# Substitutions at the interface of a nanobody and a Gordonia DUF3263 protein

The target, a DUF3263 domain-containing protein from Gordonia: MTVHQLRPNNERRNLPADNQTTPLDFLAQWYRHGGGSDQEIFETFGITSREYFSHILETLDDEHSDFSVATVAAIRSVARRRLWLAS

The starting nanobody (VHH): QVQLVESGGGSVQAGGSLRLSCAASGTISNILLLGWFRQAPGKEREGVAALEPADGDPYYADSVKGRFTVSLDNAKNTVYLQMNSLKPEDTALYYCAALLPGSDLILYGDENNYWGQGTQVTVSA

Modelled complex:
Amino acid sequence: MTVHQLRPNNERRNLPADNQTTPLDFLAQWYRHGGGSDQEIFETFGITSREYFSHILETLDDEHSDFSVATVAAIRSVARRRLWLAS
Amino acid sequence: QVQLVESGGGSVQAGGSLRLSCAASGTISNILLLGWFRQAPGKEREGVAALEPADGDPYYADSVKGRFTVSLDNAKNTVYLQMNSLKPEDTALYYCAALLPGSDLILYGDENNYWGQGTQVTVSA
């Protein structure tokens, strides 16, 4: 066995270290379900839902994603709702 | 400029129901979110429920899911909060709120939020 090992059981990580799920990719998977639970967000990214959805909105304002206009609008809508209610 | 006026608060026994109303007026064509917050004495304000006027799915705080329903009557520009199976823990001053477009949604400063004066809900054991 080489020096580098795969991650332990439960392949989820707090930060993308080996190009698994980005914050936008996670929300693209979960936006139809309200964006994922606070617990799932913390287990995946190691941050609070407030921090996560703030990052999403900042990312959408600063760059254009590969997602369609409709998907970006839906993602922004979920992030706005979650961040607004957590404020 | 947006004005929000709540009504429908009151006292009820645990297990009871109330329906809050919030009439919105003024320059309301651009509202992004309408919703409800609450604040109990000695606690921080918390979000309860929100929706987009443009047919977005409603969102609820975990503490009220399955008991509270937010809805909008576009013809009357009125958002409602139906509160069922009320618990003493739901006792709070309930505020209607609106979020309008602004330059910095990330910070959620007061310049983009409009608030009603609140309506009291009291749930006795």

The site centers on a helical stretch of the target, where S77 and the basic R80, R81 and R82 precede the hydrophobic L83, W84 and L85. The binder surrounds target W84 with L33, F37, A50, A97, L99 and N113, while its CDR2 makes hydrogen bonds to target S77, R81 and R82. Numbering is sequential along each chain and follows no antibody scheme. All structures and outcomes here are predicted by a model and remain untested by experiment.

## 1. E52Y

The CDR2 substitution E52Y is computed to be strongly unfavorable relative to the starting design. Binder E52 hydrogen-bonds to target S77, and tyrosine replaces its carboxylate with a bulky, neutral ring beside several arginines. Losing the charge may matter in this setting, but the variant cannot be placed reliably on the target.

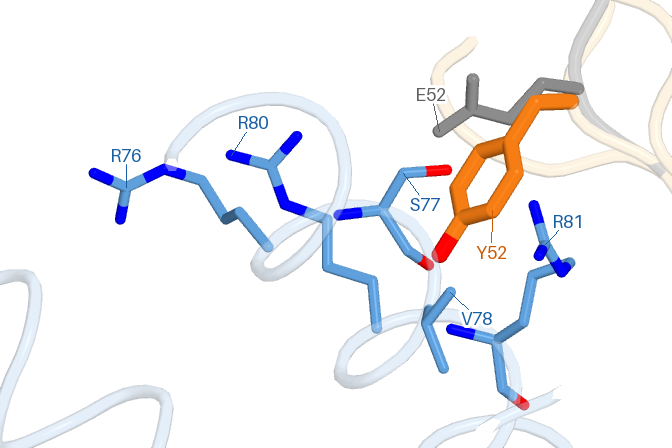
E52Y laid onto the earlier pose near target S77, R80 and R81, with the old side chain gray, the new one orange and target residues blue. The close-ups each come from a single predicted structure, whose polar contacts are dashed; the text counts only contacts that most of the models share.

## 2. E52Y/L99K

Predicted affinity decreases with E52Y/L99K, again measured against the start in the model. The additional substitution puts lysine at a CDR3 position where leucine rests against target W84. The setback is smaller than for E52Y alone, though without a dependable structure the contacts cannot say why.

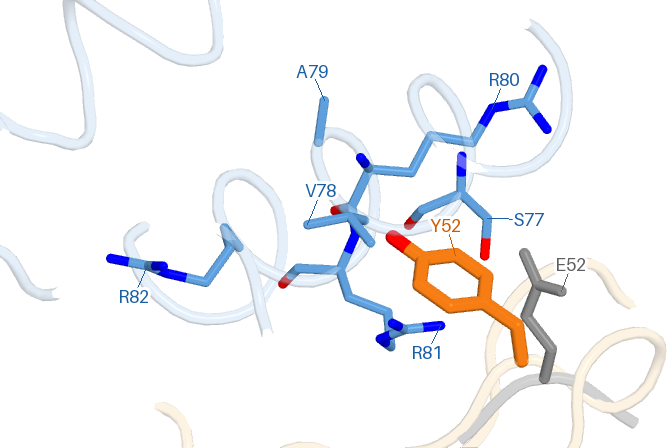
E52Y superimposed on the earlier pose, beside target residues S77 to R82.

## 3. L34M/D57H/Y59R

L34M/D57H/Y59R comes out far behind in the prediction. In the starting binder, L34 only grazes target W84, D57 makes a backbone hydrogen bond to target R81, and Y59 lies against target R82 and L85, hydrogen-bonding to the former. Removing an acid and adding an arginine beside this basic surface could cause repulsion, but the variant's placement is uncertain and no single substitution can be blamed.

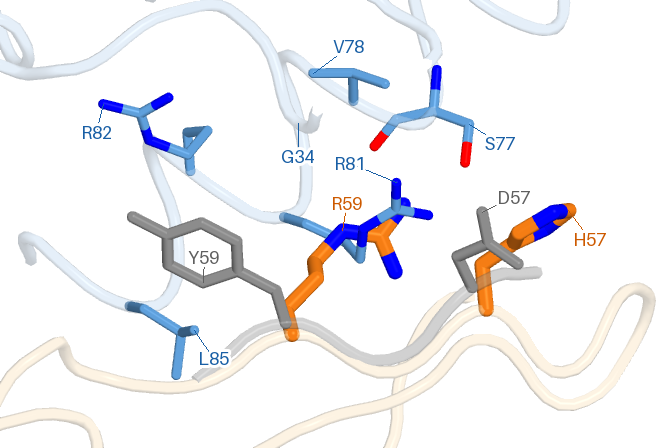
Y59R and D57H overlaid on the earlier pose, with target R81, R82 and L85.

## 4. L99K

On its own, L99K leaves predicted affinity essentially unchanged. Lysine touches target W84 as leucine does, presumably because its methylene groups can also cover an indole ring. Binder L33 loses its contact with target R80, and the starting design remains the running best.

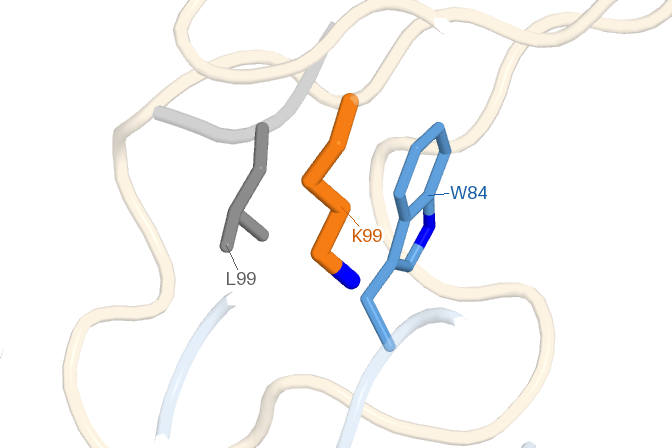
L99K next to target W84.

## 5. L105D

L105D is computed to be neutral. Neither leucine nor aspartate at this CDR3 position keeps a persistent contact with the target, which suggests that negative charge gains little without a partner, even against a basic site.

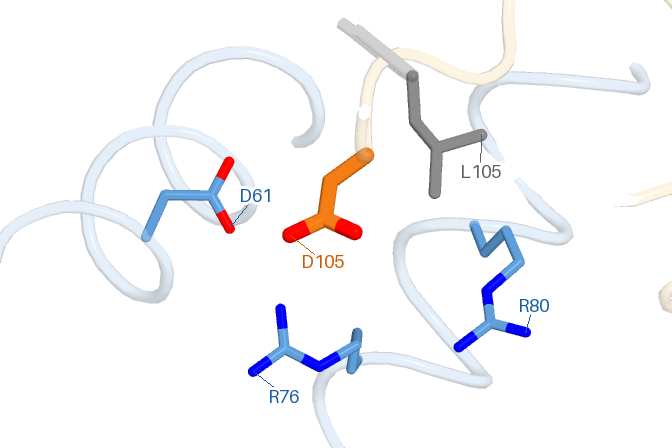
L105D with target D61, R76 and R80.

## 6. G56T/D57N

The CDR2 pair G56T/D57N comes out level in the prediction and is not kept. Binder G56 brushes target R81, whereas T56 has no lasting contact. N57 retains the backbone hydrogen bond to that arginine, as is reasonable for a main-chain interaction and a side chain of similar shape.

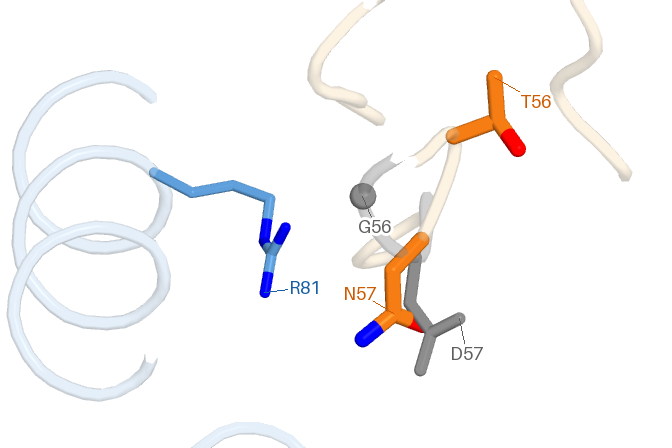
D57N and G56T near target R81.

## 7. L32D/E52K

With L32D/E52K, predicted affinity decreases sharply. Binder L32 originally makes only marginal contact with target R80, and E52 hydrogen-bonds to target S77. No reliable binding mode emerges for the variant. A lysine so near the target's arginines is a plausible liability, although its effect cannot be separated from that of L32D.

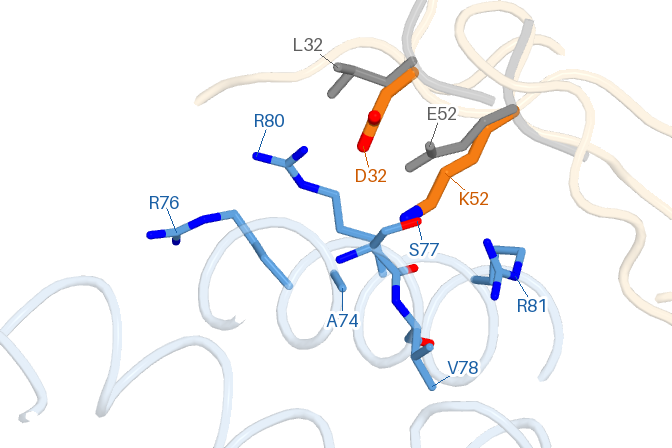
E52K and L32D laid onto the earlier pose, near target R76, S77, R80 and R81.

## 8. G109D

G109D makes no appreciable difference to the prediction. This CDR3 position has no stable contact with the target as either glycine or aspartate, so the added acid appears to have nothing to pair with.

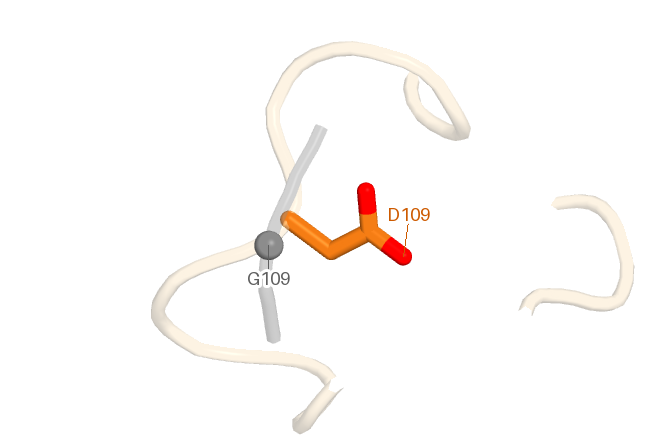
G109D, with no target residue close enough to be drawn.

## 9. L33I/G35S

L33I/G35S, in CDR1, is computed to be unfavorable. Binder L33 sits against target R80, R81 and W84, and G35 lightly touches the tryptophan. Branching nearer the backbone at position 33, or a new side chain at 35, might disturb that fit, but the variant's pose is too uncertain to tell.

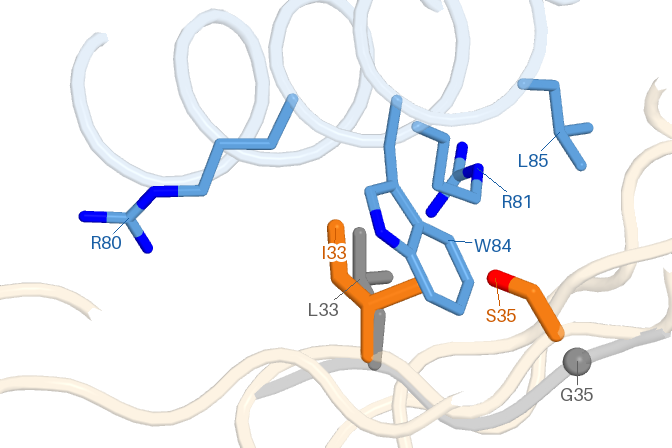
L33I and G35S overlaid on the earlier pose, with target R80, R81, W84 and L85.

## 10. L34D/D57R/L105W

L34D/D57R/L105W comes out behind in the prediction, so the start is still the running best. Of the three original binder residues, only D57 has a definite interaction, its backbone hydrogen bond to target R81. The variant has no trustworthy pose. Arginine at 57 could repel target R81, and aspartate at 34 could unsettle the binder's own hydrophobic packing.

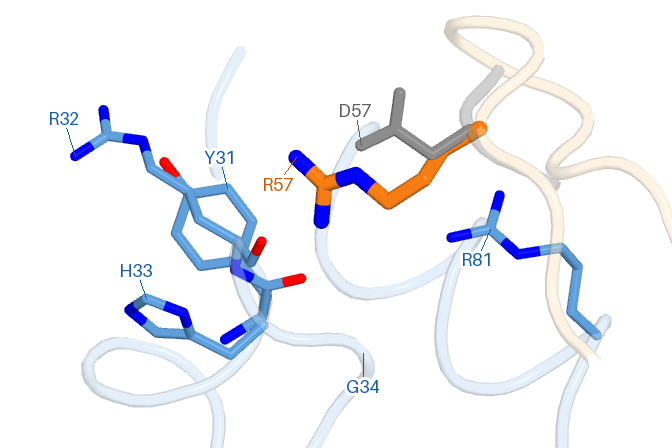
D57R superimposed on the earlier pose, near target Y31, R32, H33, G34 and R81.

## 11. L32E/L33F/L99K

Predicted affinity increases greatly with L32E/L33F/L99K, which becomes the running best. Binder E32 forms a salt bridge with target R80, which leucine hardly reached. F33 keeps the contacts with target R80, R81 and W84, now offering a flat aromatic face suited to guanidinium and indole groups, and K99 stays against W84.

Elsewhere, binder A50 gains contact with target R81 and binder G102 a backbone hydrogen bond to target R80, while binder D62 approaches the like-charged target D38. Since L99K alone is neutral in round 4, the CDR1 pair is the likelier source of the gain, though no individual contribution is isolated.

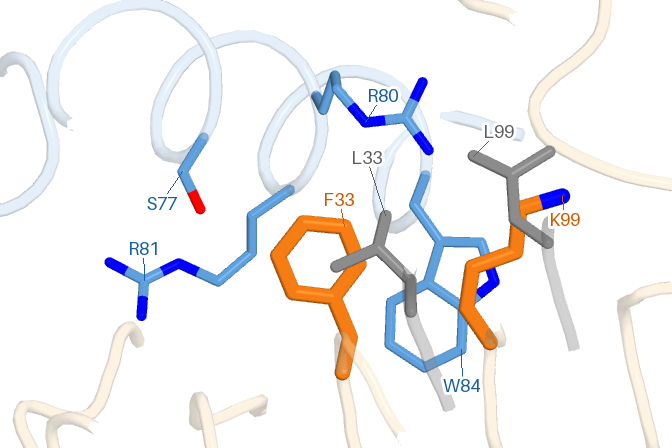
L33F and L99K with target S77, R80, R81 and W84.

## 12. F33E

F33E is computed to be unfavorable against the new running best. Glutamate still touches target R81 and W84 and even forms a salt bridge with R81, but no longer covers R80. Binder A50 loses target R81 and W84, and the hydrogen bond from binder G102 disappears. An ion pair apparently does not compensate for the ring's packing.

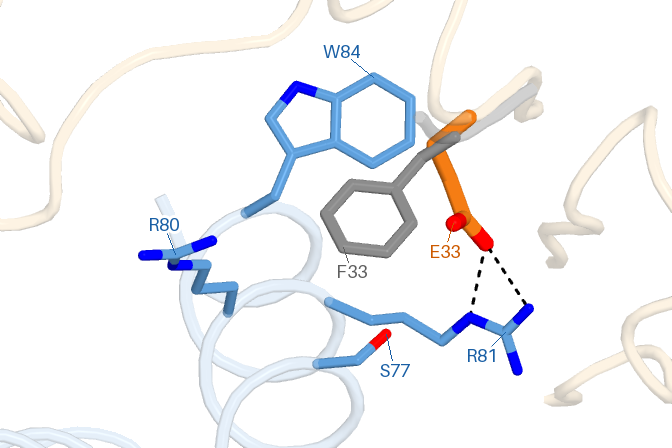
F33E among target S77, R80, R81 and W84.

## 13. F33H/P101A/N113L

The prediction puts F33H/P101A/N113L far behind. Binder H33 still meets target R80, R81 and W84, and position 101 has no steady contact either way. Binder L113 touches W84 but cannot make asparagine's hydrogen bond to it. The pose shifts, bringing binder Y59 onto target W84 and separating binder A50 from target R81, W84 and L85. The lost bond and the more polar ring may both contribute.

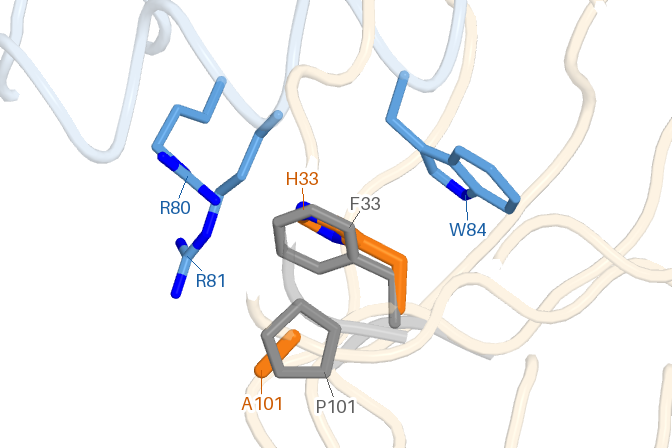
F33H and P101A near target R80, R81 and W84, with the old binder laid onto the new pose.

## 14. L107D

Predicted affinity holds steady with L107D, which is not carried forward. Binder L107 lies against target R80 and L83, and aspartate gives up both contacts. Binder D104 also loses its contact with target L57 and its salt bridge with target R76. Possible compensation comes from D104 leaving the like-charged target D61 and from binder L105 settling against target R80.

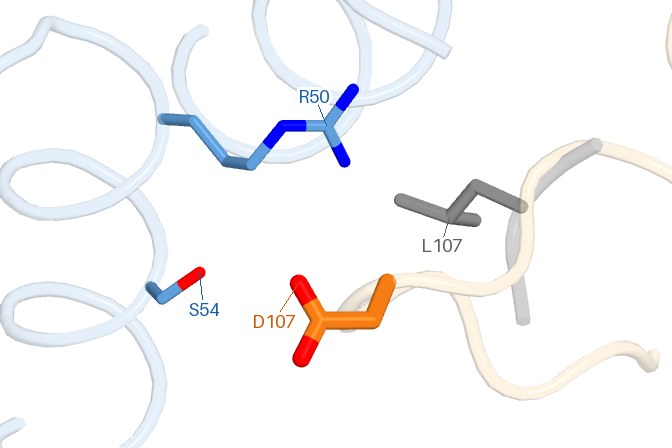
L107D near target R50 and S54, with the old binder overlaid on the new pose.

## 15. A50W/A98W

A50W/A98W decreases predicted affinity. Binder A50 fits against target R81, W84 and L85, whereas W50 keeps only the latter two; position 98 loses its faint contact with W84. The binder shifts, gaining a hydrogen bond from its R45 to the backbone of target S87 and a salt bridge from its E52 to target R81. However, binder G47, D57 and Y59 lose their hydrogen bonds to target L85, R81 and R82, respectively. The added bulk probably pries these partners apart.

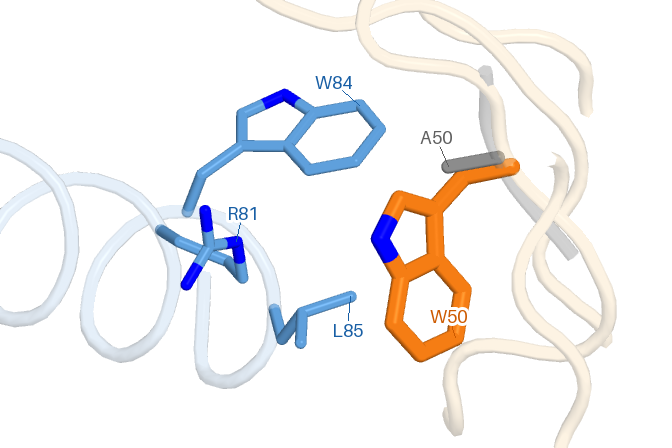
A50W beside target R81, W84 and L85, with the old binder laid onto the new pose.

## 16. D57S/Y108P

D57S/Y108P is computed to be about equal to the running best, which stays in place. Binder S57 preserves the backbone hydrogen bond to target R81, and P108 touches target S87 as tyrosine does. Other changes may cancel: binder I106 gains target L83 and W84, but binder K99 nears the positive target R80 and binder G102 loses its bond to that arginine.

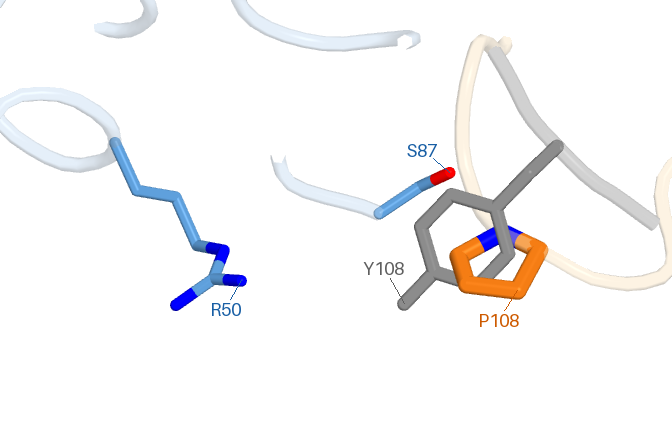
Y108P with target R50 and S87.

## 17. D55T/Y108I

D55T/Y108I comes out ahead in the prediction, and both substitutions are carried forward. Binder I108 keeps contact with target S87 and adds target L83, a natural partner for an aliphatic side chain. Binder D62 also comes to touch target S37 and hydrogen-bond to the backbone of target D38. Position 55 has no persistent contact before or after, so Y108I offers the more direct explanation, though it is not tested alone.

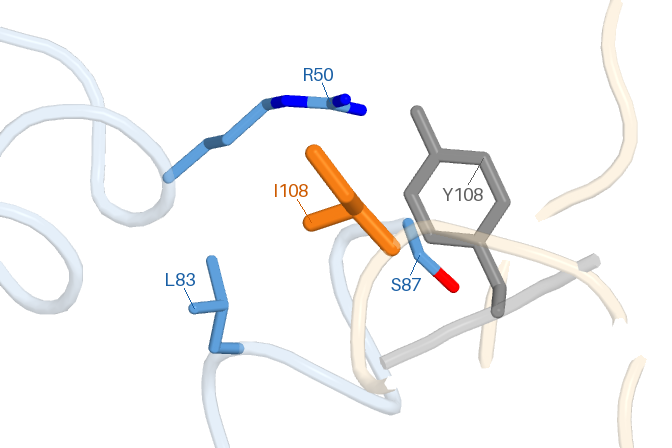
Y108I near target R50, L83 and S87, with the old binder superimposed on the new pose.

## 18. E52Y

E52Y is computed to be favorable this time and joins the running best. Tyrosine maintains the hydrogen bond to target S77 and also lies against target R81, an arrangement suited to a hydroxyl-bearing ring. The gain comes despite the loss of the contacts added in round 17. The same substitution is strongly unfavorable in the round 1 prediction, so its effect depends on the rest of the binder; perhaps E32 and F33 now hold the helix where tyrosine can reach both partners.

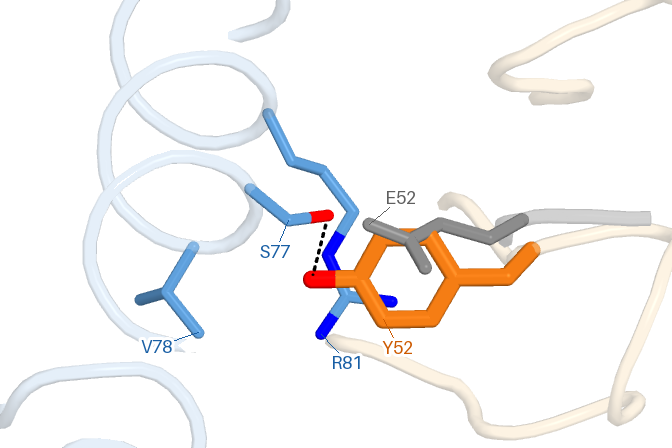
E52Y beside target S77, V78 and R81.

## The final design and the preferences of the site

The best design overall carries L32E/L33F/E52Y/D55T/L99K/Y108I and comes out far ahead of the start in the prediction, with a confidently modelled interface.

Its sequence: QVQLVESGGGSVQAGGSLRLSCAASGTISNIEFLGWFRQAPGKEREGVAALYPATGDPYYADSVKGRFTVSLDNAKNTVYLQMNSLKPEDTALYYCAAKLPGSDLILIGDENNYWGQGTQVTVSA

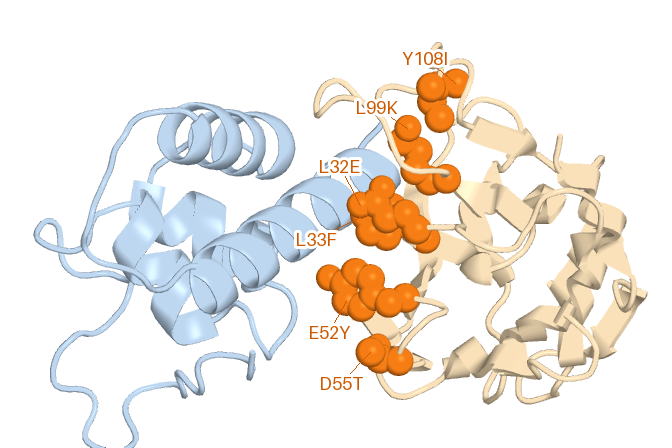
The whole final complex, with the target pale blue, the binder pale orange and side chains that differ from the start as orange spheres.

The predictions favor a binder that encloses target W84 and L85 and meets the neighboring arginines with aromatic rings and well-placed acids. The rings are binder F33, against target R80, R81 and W84; Y59, against target R82 and L85; and, once the other substitutions are present, Y52, between target S77 and R81. Binder E32, D57 and D104 supply salt bridges to target R80, R81 and both R76 and R80, respectively, although variants with asparagine or serine at 57 keep its backbone bond and fare about as well.

Around the hydrophobic end of the helix, the predictions favor retaining binder F37, a small A50, the G47 backbone bond and a hydrogen-bonding N113, with isoleucines at 106 and 108. Acids without a partner bring no computed benefit. Best avoided are glutamate in place of the ring at 33 and, on the less direct evidence of combined substitutions, tryptophans at 50 and 98 and positive charge at 52, 57 or 59, facing the target's arginines.